# Mutations in a minibinder against the putative tyrosine recombinase TTE1313

The site on TTE1313, a putative tyrosine recombinase from Thermoanaerobacteraceae, is rich in lysine and arginine, with aromatic side chains and a stretch of exposed loop backbone among them. A binder must accommodate these charges and cover the nonpolar patches while paying to strip water from every polar group it buries. The starting design is a helical minibinder of 83 residues.

Target sequence: MAESVVGEFLEFLKKNKRLSKNTLESYSRDVEQFLTYMNEHGINFCSAKKSTIVNYLYFLKQQGKSQATISRALSSIKAFYHYLFAKKKIEEDPSYGINAPKVEKKEPVTLTVEQVDMLLSFDFGKDEKGLRDKALIELMYASGLKVSEVISLKIEDVNLASGYIVVRSGKERVIPIGSYAVAALQEYIEKGRKPRKGEKALFLNLRGKRLTRQGCWKIIKEYADKISPGLPLTPNILRKSFAQHMLQNGADLKTVQEMLGYEVNFGNNLLSLVSRSKMKEVYNKFHPRA

Starting binder sequence: SEEAQKILNHINSILDSVSDDVRKDGIELVDFITEEFYAGKLDNQELSDIVEFYAEDDEEVWKIYAEIGELTYMYLELIKAEQ

Modelled complex:
Amino acid sequence: MAESVVGEFLEFLKKNKRLSKNTLESYSRDVEQFLTYMNEHGINFCSAKKSTIVNYLYFLKQQGKSQATISRALSSIKAFYHYLFAKKKIEEDPSYGINAPKVEKKEPVTLTVEQVDMLLSFDFGKDEKGLRDKALIELMYASGLKVSEVISLKIEDVNLASGYIVVRSGKERVIPIGSYAVAALQEYIEKGRKPRKGEKALFLNLRGKRLTRQGCWKIIKEYADKISPGLPLTPNILRKSFAQHMLQNGADLKTVQEMLGYEVNFGNNLLSLVSRSKMKEVYNKFHPRA
Amino acid sequence: SEEAQKILNHINSILDSVSDDVRKDGIELVDFITEEFYAGKLDNQELSDIVEFYAEDDEEVWKIYAEIGELTYMYLELIKAEQ
Repeated sequence: MAESVVGEFLEFLKKNKRLSKNTLESYSRDVEQFLTYMNEHGINFCSAKKSTIVNYLYFLKQQGKSQATISRALSSIKAFYHYLFAKKKIEEDPSYGINAPKVEKKEPVTLTVEQVDMLLSFDFGKDEKGLRDKALIELMYASGLKVSEVISLKIEDVNLASGYIVVRSGKERVIPIGSYAVAALQEYIEKGRKPRKGEKALFLNLRGKRLTRQGCWKIIKEYADKISPGLPLTPNILRKSFAQHMLQNGADLKTVQEMLGYEVNFGNNLLSLVSRSKMKEVYNKFHPRA
Repeated sequence: SEEAQKILNHINSILDSVSDDVRKDGIELVDFITEEFYAGKLDNQELSDIVEFYAEDDEEVWKIYAEIGELTYMYLELIKAEQ
């Protein structure tokens, strides 16, 4: 019975869609595997619910199938149920609206120096929010820090007089920051930052508590939308742009890697002190906003 | 449901197997994906953006969070489908 229905489905596709032999074989295999699963679980395929199909996708994931394989299986199942619905063999299509999740790595993108200048010339305003947001974005570009590092900074980690920050999360390191970031941080700390009792985090939400990673996401998305439609603004892009601009201006790769917190081959505190001095020299020579 | 609980147990098993810092951030990742799902904003592009945001420059962490993100999405779809 199930083989007969699959055969009718494939004949329908062959007649109406002019699909290749390989495509038809793929649909046949995927639908047959699905129907075998249904039979093993005592479920009539005409009675499948949306949850039945989602459970099958998870079954495939537990079998170690790739997300590409799972997505193709879902496409085949959708085609099968679309056919059954069109031929009035079922009253509702249970596959409608189901999506297979797929997480993909994006290709690296960076901003040009001109795009960064445009971003940082935007009028953030002089209220609590504007001063914070300018300082946040200035610092992210000035230091190349990860979001997790930025939101972990405490007021004590910033030395504005000497123009550096101390990163204590992950690989402890000292990063110089340029006059633009110093000025933005000073204005935020003096005029914008309003901490609740005992709060030592540098960057705060508007209730005076530590800024969360989600809060940082929302801030960055807001300015991406306001400044230029399609500007690829993320914390990772700012970090990559920092690295690229330093390297383009002639900074050596090892020094930039140390600023970014990549592995230091020597765990010696003396070598860390030498690296900080080198970083300041490189920063002052090559950072566009030093 | 029993099937939804299996997915949730899978997520928790992964979180229990990683360092404390990766676990703490992974829990935040699950919470953020959940918030965006119920706000109607979550598609595969946003899911990928969120995973990349939490993994930052770390390839090993990215693999962990991509798995958690996909499982969280499946869990939420199943819960929604069962209502």

All structures and changes in binding described here come from computation, not experiment. Each candidate is compared with the baseline, the best design up to that point.

In the starting model, binder helix 3 lies along the target's 100–106 loop and reaches W217. Helix 2 meets target R213, Q214 and W217, while helices 1 and 4 cover target N55 and Y58.

## 1. D57E

D57E leaves the ranking essentially unchanged. Binder D57, in the loop between helices 3 and 4, forms salt bridges with target R239 and K240 and a hydrogen bond with Y262. The longer glutamate keeps these and adds packing against R239, so the pocket seems to accept either acid. The starting design remains the baseline.

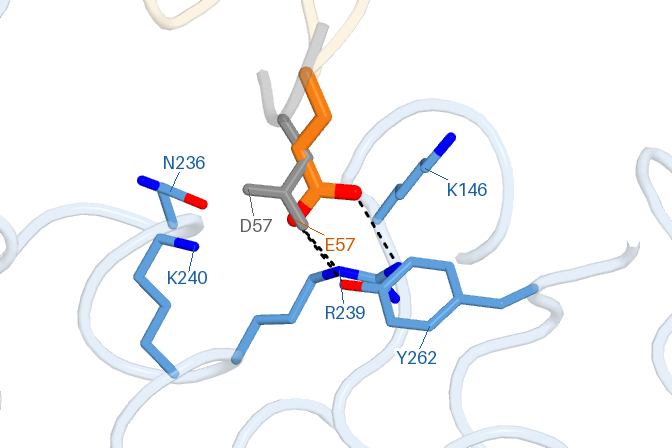
D57E near target R239, K240 and Y262, with the old side chain in gray, the new one in orange and target residues in blue. Here and below, any dashes link polar atoms that lie close in one sampled model; the text follows the consensus of the predictions, so the two can differ.

## 2. M74L

M74L ranks higher. On binder helix 4, methionine packs against target L57, Y58, K61 and P101, whereas leucine retains only Y58 and P101. The gain therefore does not come from a wider reach. A shorter, less flexible hydrophobic side chain may fit this patch at a lower cost in conformational freedom. The mutation enters the baseline.

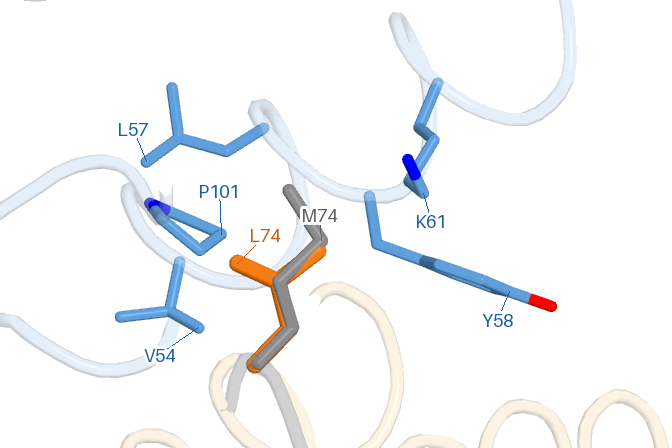
M74L with target L57, Y58, K61 and P101.

## 3. Q45V

Q45V is predicted to be harmless, with no benefit. Glutamine at this position on binder helix 3 only grazes target K106, and valine does the same. Exchanging a polar side chain for a nonpolar one probably matters little so far out on the rim. The baseline keeps Q45.

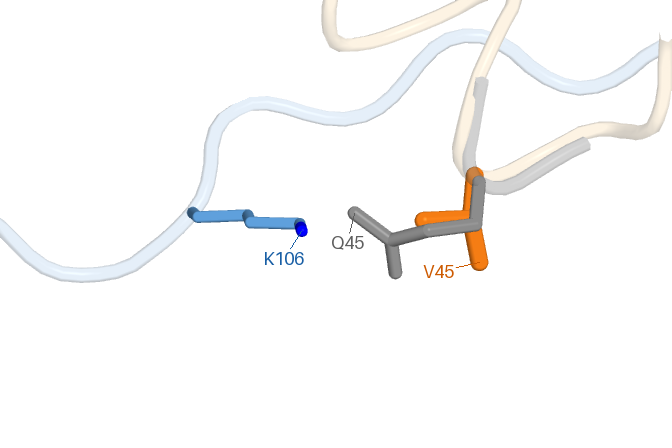
Q45V beside target K106.

## 4. D57E with L74 in place

Repeated on the new baseline, D57E again ranks about level. Here binder D57 pairs with target R239 and hydrogen-bonds to Y262. Glutamate preserves these interactions and also packs against the tyrosine, which suggests that the carboxylate matters more than the length of its tether. D57 stays.

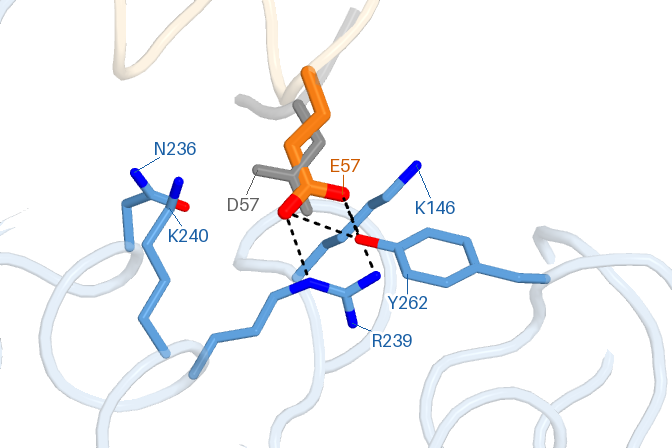
D57E with target R239, K240 and Y262.

## 5. Q45N

The ranking hardly moves with Q45N. Asparagine turns the binder's glancing contact with target K106 into a hydrogen bond. A bond at the edge of an interface competes with water, which may be why it brings no predicted gain. The mutation is not retained.

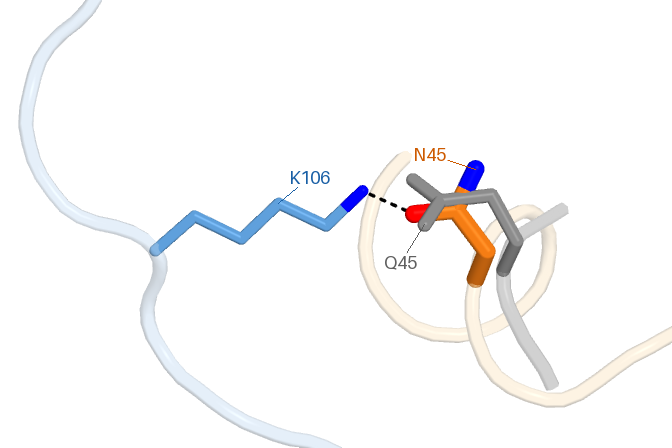
Q45N next to target K106.

## 6. E59D

E59D is predicted to be neutral. Near the start of binder helix 4, glutamate forms a salt bridge with target K105, and aspartate maintains it. The flexible lysine can presumably adjust to the shorter acid. The baseline is unchanged.

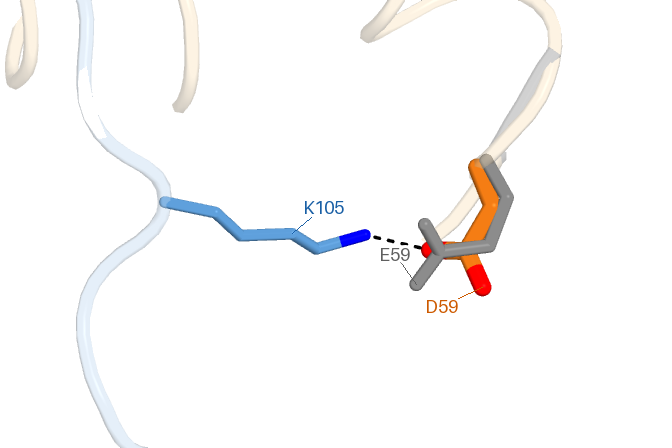
E59D and target K105.

## 7. E70S

E70S is predicted to be helpful. On binder helix 4, E70 forms a salt bridge with target K61, packs against P101 and V103, and hydrogen-bonds to the V103 backbone. Serine keeps only the packing on P101, so the contacts alone do not explain the improvement. One possibility is that fitting a large, charged group against the loop costs more in crowding and lost hydration than its bonds repay. S70 joins L74 in the baseline.

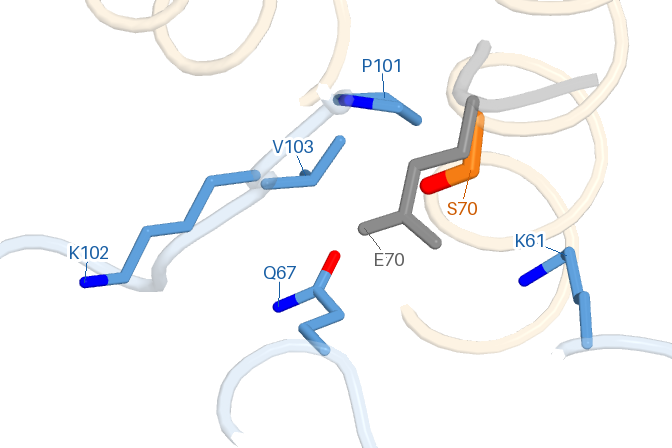
E70S among target K61, P101 and V103.

## 8. F32L

F32L ranks alongside the baseline. Phenylalanine on binder helix 2 packs against target Q214 and W217, and leucine covers the same residues, so an aromatic ring appears unnecessary. Elsewhere, binder E35 gains a salt bridge with target K218, and binder E46 and F53 add packing on W217 and C216, respectively, without a net predicted benefit. F32 is kept.

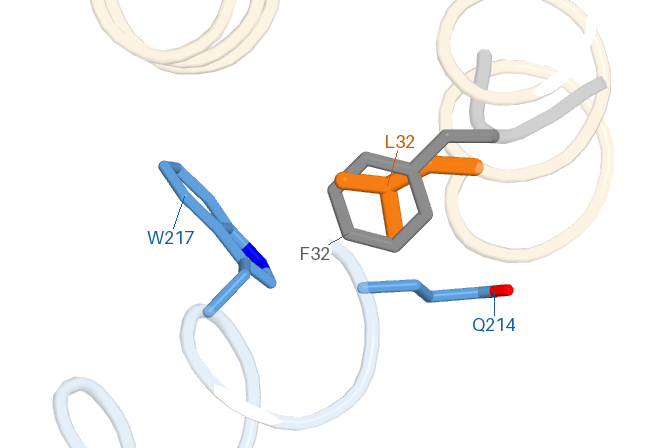
F32L against target Q214 and W217.

## 9. D25E

D25E makes no appreciable difference to the ranking. Either acid at this position on binder helix 2 forms a salt bridge with target R213, and the backbone of binder F53 now also hydrogen-bonds to that arginine. As at position 57, the charge pairing survives an extra methylene. The baseline retains D25.

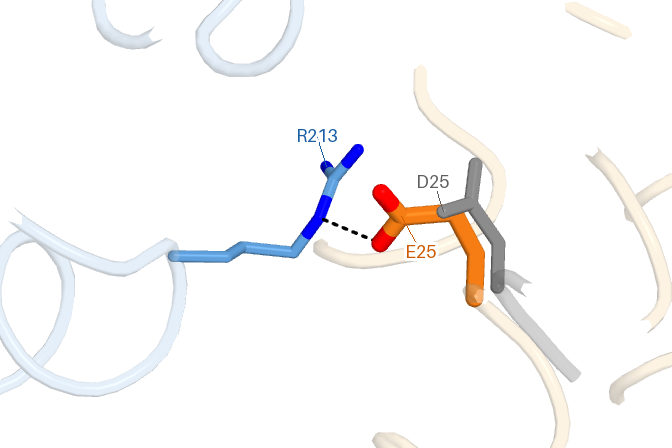
D25E facing target R213.

## 10. F32Y

F32Y ranks lower. Tyrosine keeps the phenylalanine's packing on target Q214 and W217, extends to K218 and hydrogen-bonds to W217. The salt bridge from binder E35 to target K218 also appears, but binder I50 loses its packing on W217. Since leucine is tolerated here, the added hydroxyl may be disturbing a nonpolar cluster around the tryptophan. The candidate is set aside.

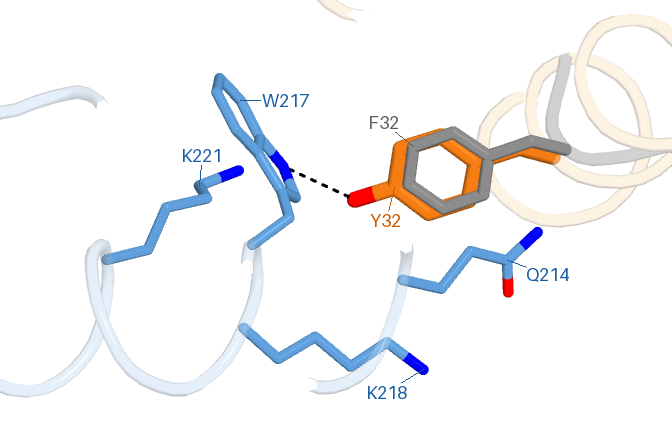
F32Y with target Q214, W217 and K218.

## 11. E52K

E52K is predicted to be harmful. Glutamate on binder helix 3 hydrogen-bonds to target N236, whereas lysine only brushes N236 and K240. The likely cause is the lost bond together with a positive charge placed in an already basic region. Binder E35 again pairs with target K218, but the baseline keeps E52.

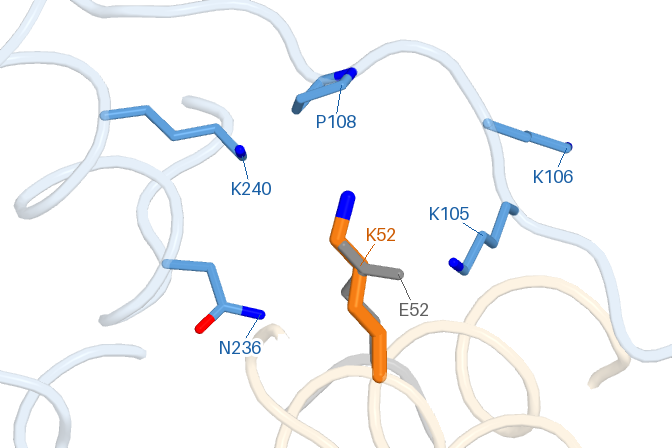
E52K near target K105, K106, N236 and K240.

## 12. E82K

E82K is predicted to be harmless but no better. At the end of binder helix 4, glutamate makes only marginal contact with target S51, and lysine packs against it. This charge reversal is probably tolerated because it lies at the periphery. The bridge from binder E35 to target K218 recurs, and the baseline stands.

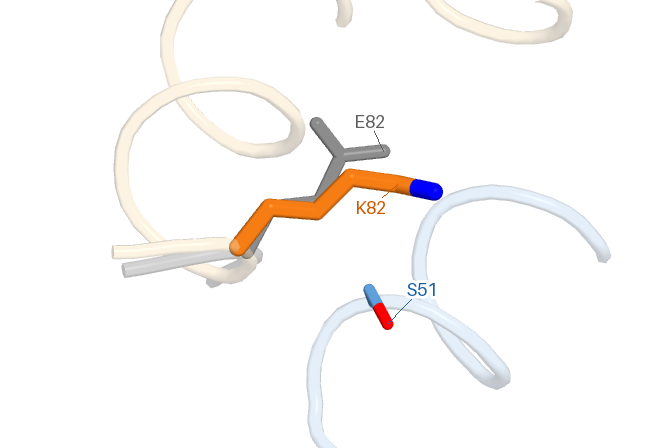
E82K beside target S51.

## 13. E28D

With E28D, the rank stays about the same. In the baseline, E28 on binder helix 2 makes only faint contact with target R213 and Q214, while aspartate hydrogen-bonds to Q214. Binder E35 pairs with target K218 once more. That bridge appears in both level and lower-ranked candidates, so it is a poor guide to the outcome. E28 is retained.

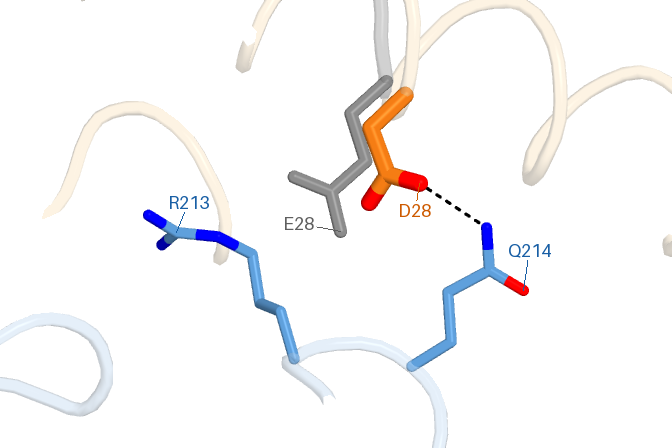
E28D with target R213 and Q214.

## 14. Y73F

Y73F is predicted to have little effect. Tyrosine on binder helix 4 packs against target N99 and P101, and phenylalanine keeps this packing while also touching A100. The ring seems to provide the useful contact, with the hydroxyl dispensable. Y73 remains in the baseline.

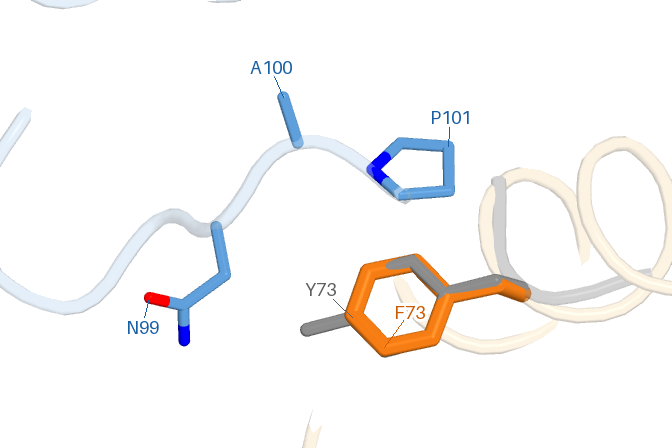
Y73F against target N99, A100 and P101.

## 15. E59R

E59R ranks on a par with the baseline. Binder E59 by now only skims target K105, and arginine makes no persistent contact with the target. Together with E59D, this suggests that the position contributes little and that a positive side chain can avoid the lysine. The mutation is not carried forward.

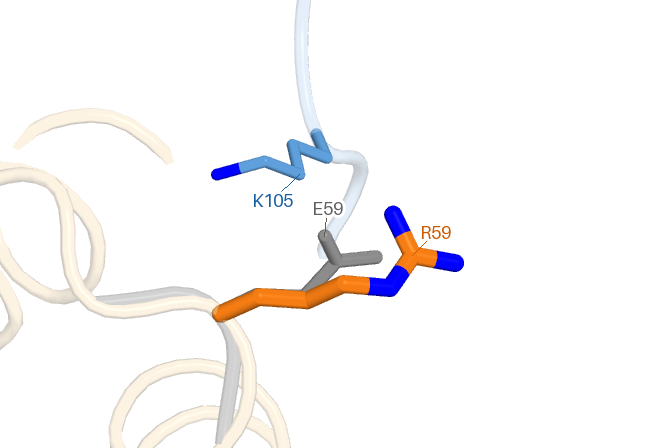
E59R near target K105.

## 16. Q45G

Q45G ranks below the baseline. Contact with target K106 is minimal before and after, but neighboring binder N44 loses its packing on target P101 and K102. New polar contacts from binder E35, S70 and Y73 to target K218, K61 and N99, respectively, do not compensate. Because valine and asparagine are tolerated, glycine's flexibility may be loosening the start of helix 3. Q45 stays.

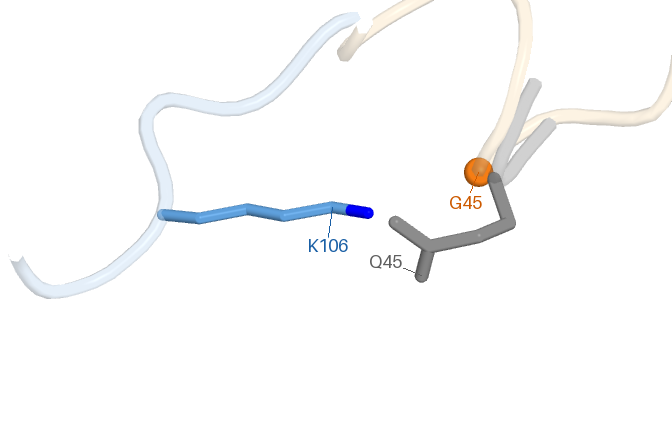
Q45G alongside target K106.

## 17. N44Y

The prediction for N44Y is that it is harmful. On binder helix 3, N44 hydrogen-bonds to the backbone of target A100 and K102 and packs against P101 and K102. Tyrosine gives up those bonds and the P101 contact, packing instead on K102 and E104 and hydrogen-bonding to E104. Binder S48 also loses its bond to the target K102 backbone, although binder S70 and Y73 gain bonds to K61 and the N99 backbone. The ring probably cannot replace a compact amide that matches the loop's main chain. N44 is kept.

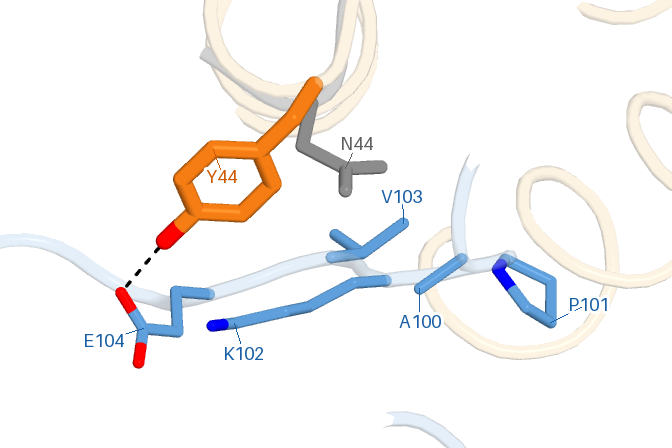
N44Y along target A100, P101, K102 and E104.

## The resulting design

The best design is E70S/M74L, which ranks far higher than the starting design and has a confidently predicted interface.

Final binder sequence: SEEAQKILNHINSILDSVSDDVRKDGIELVDFITEEFYAGKLDNQELSDIVEFYAEDDEEVWKIYAEIGSLTYLYLELIKAEQ

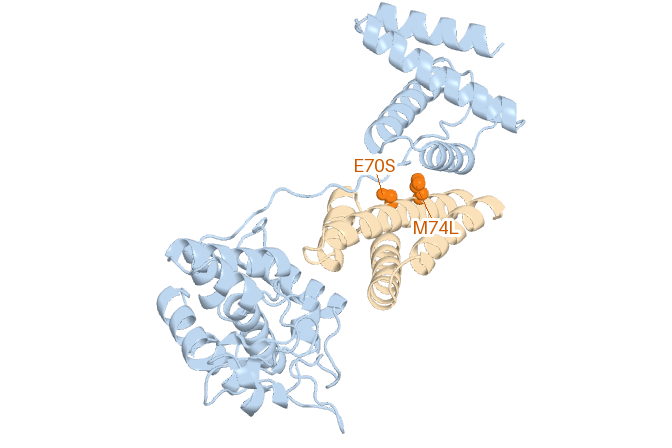
The final complex, with the target in pale blue, the binder in pale orange and the side chains changed by E70S/M74L as orange spheres.

## What the predictions favor

The predictions favor compact, uncharged side chains where binder helix 4 meets target Y58 and P101: serine at 70 and leucine at 74, beside an aromatic ring at 73. Against the target's 100–106 loop, they favor small polar groups that bond to the backbone, as binder N44 and S48 do. Binder position 32 suits phenylalanine or leucine, covering target W217 together with binder I50 and F53, which were not varied.

Acids at binder positions 25 and 57 pair with target R213 and R239, and either length serves. Glutamate is preferred to lysine at binder position 52, opposite target N236. Binder positions 28, 59 and 82 tolerate the changes tried.

The predictions disfavor tyrosine at binder positions 32 and 44, glycine at 45 and lysine at 52. Extra contacts are an unreliable aim on this target, since both improvements come from side chains that touch less of it.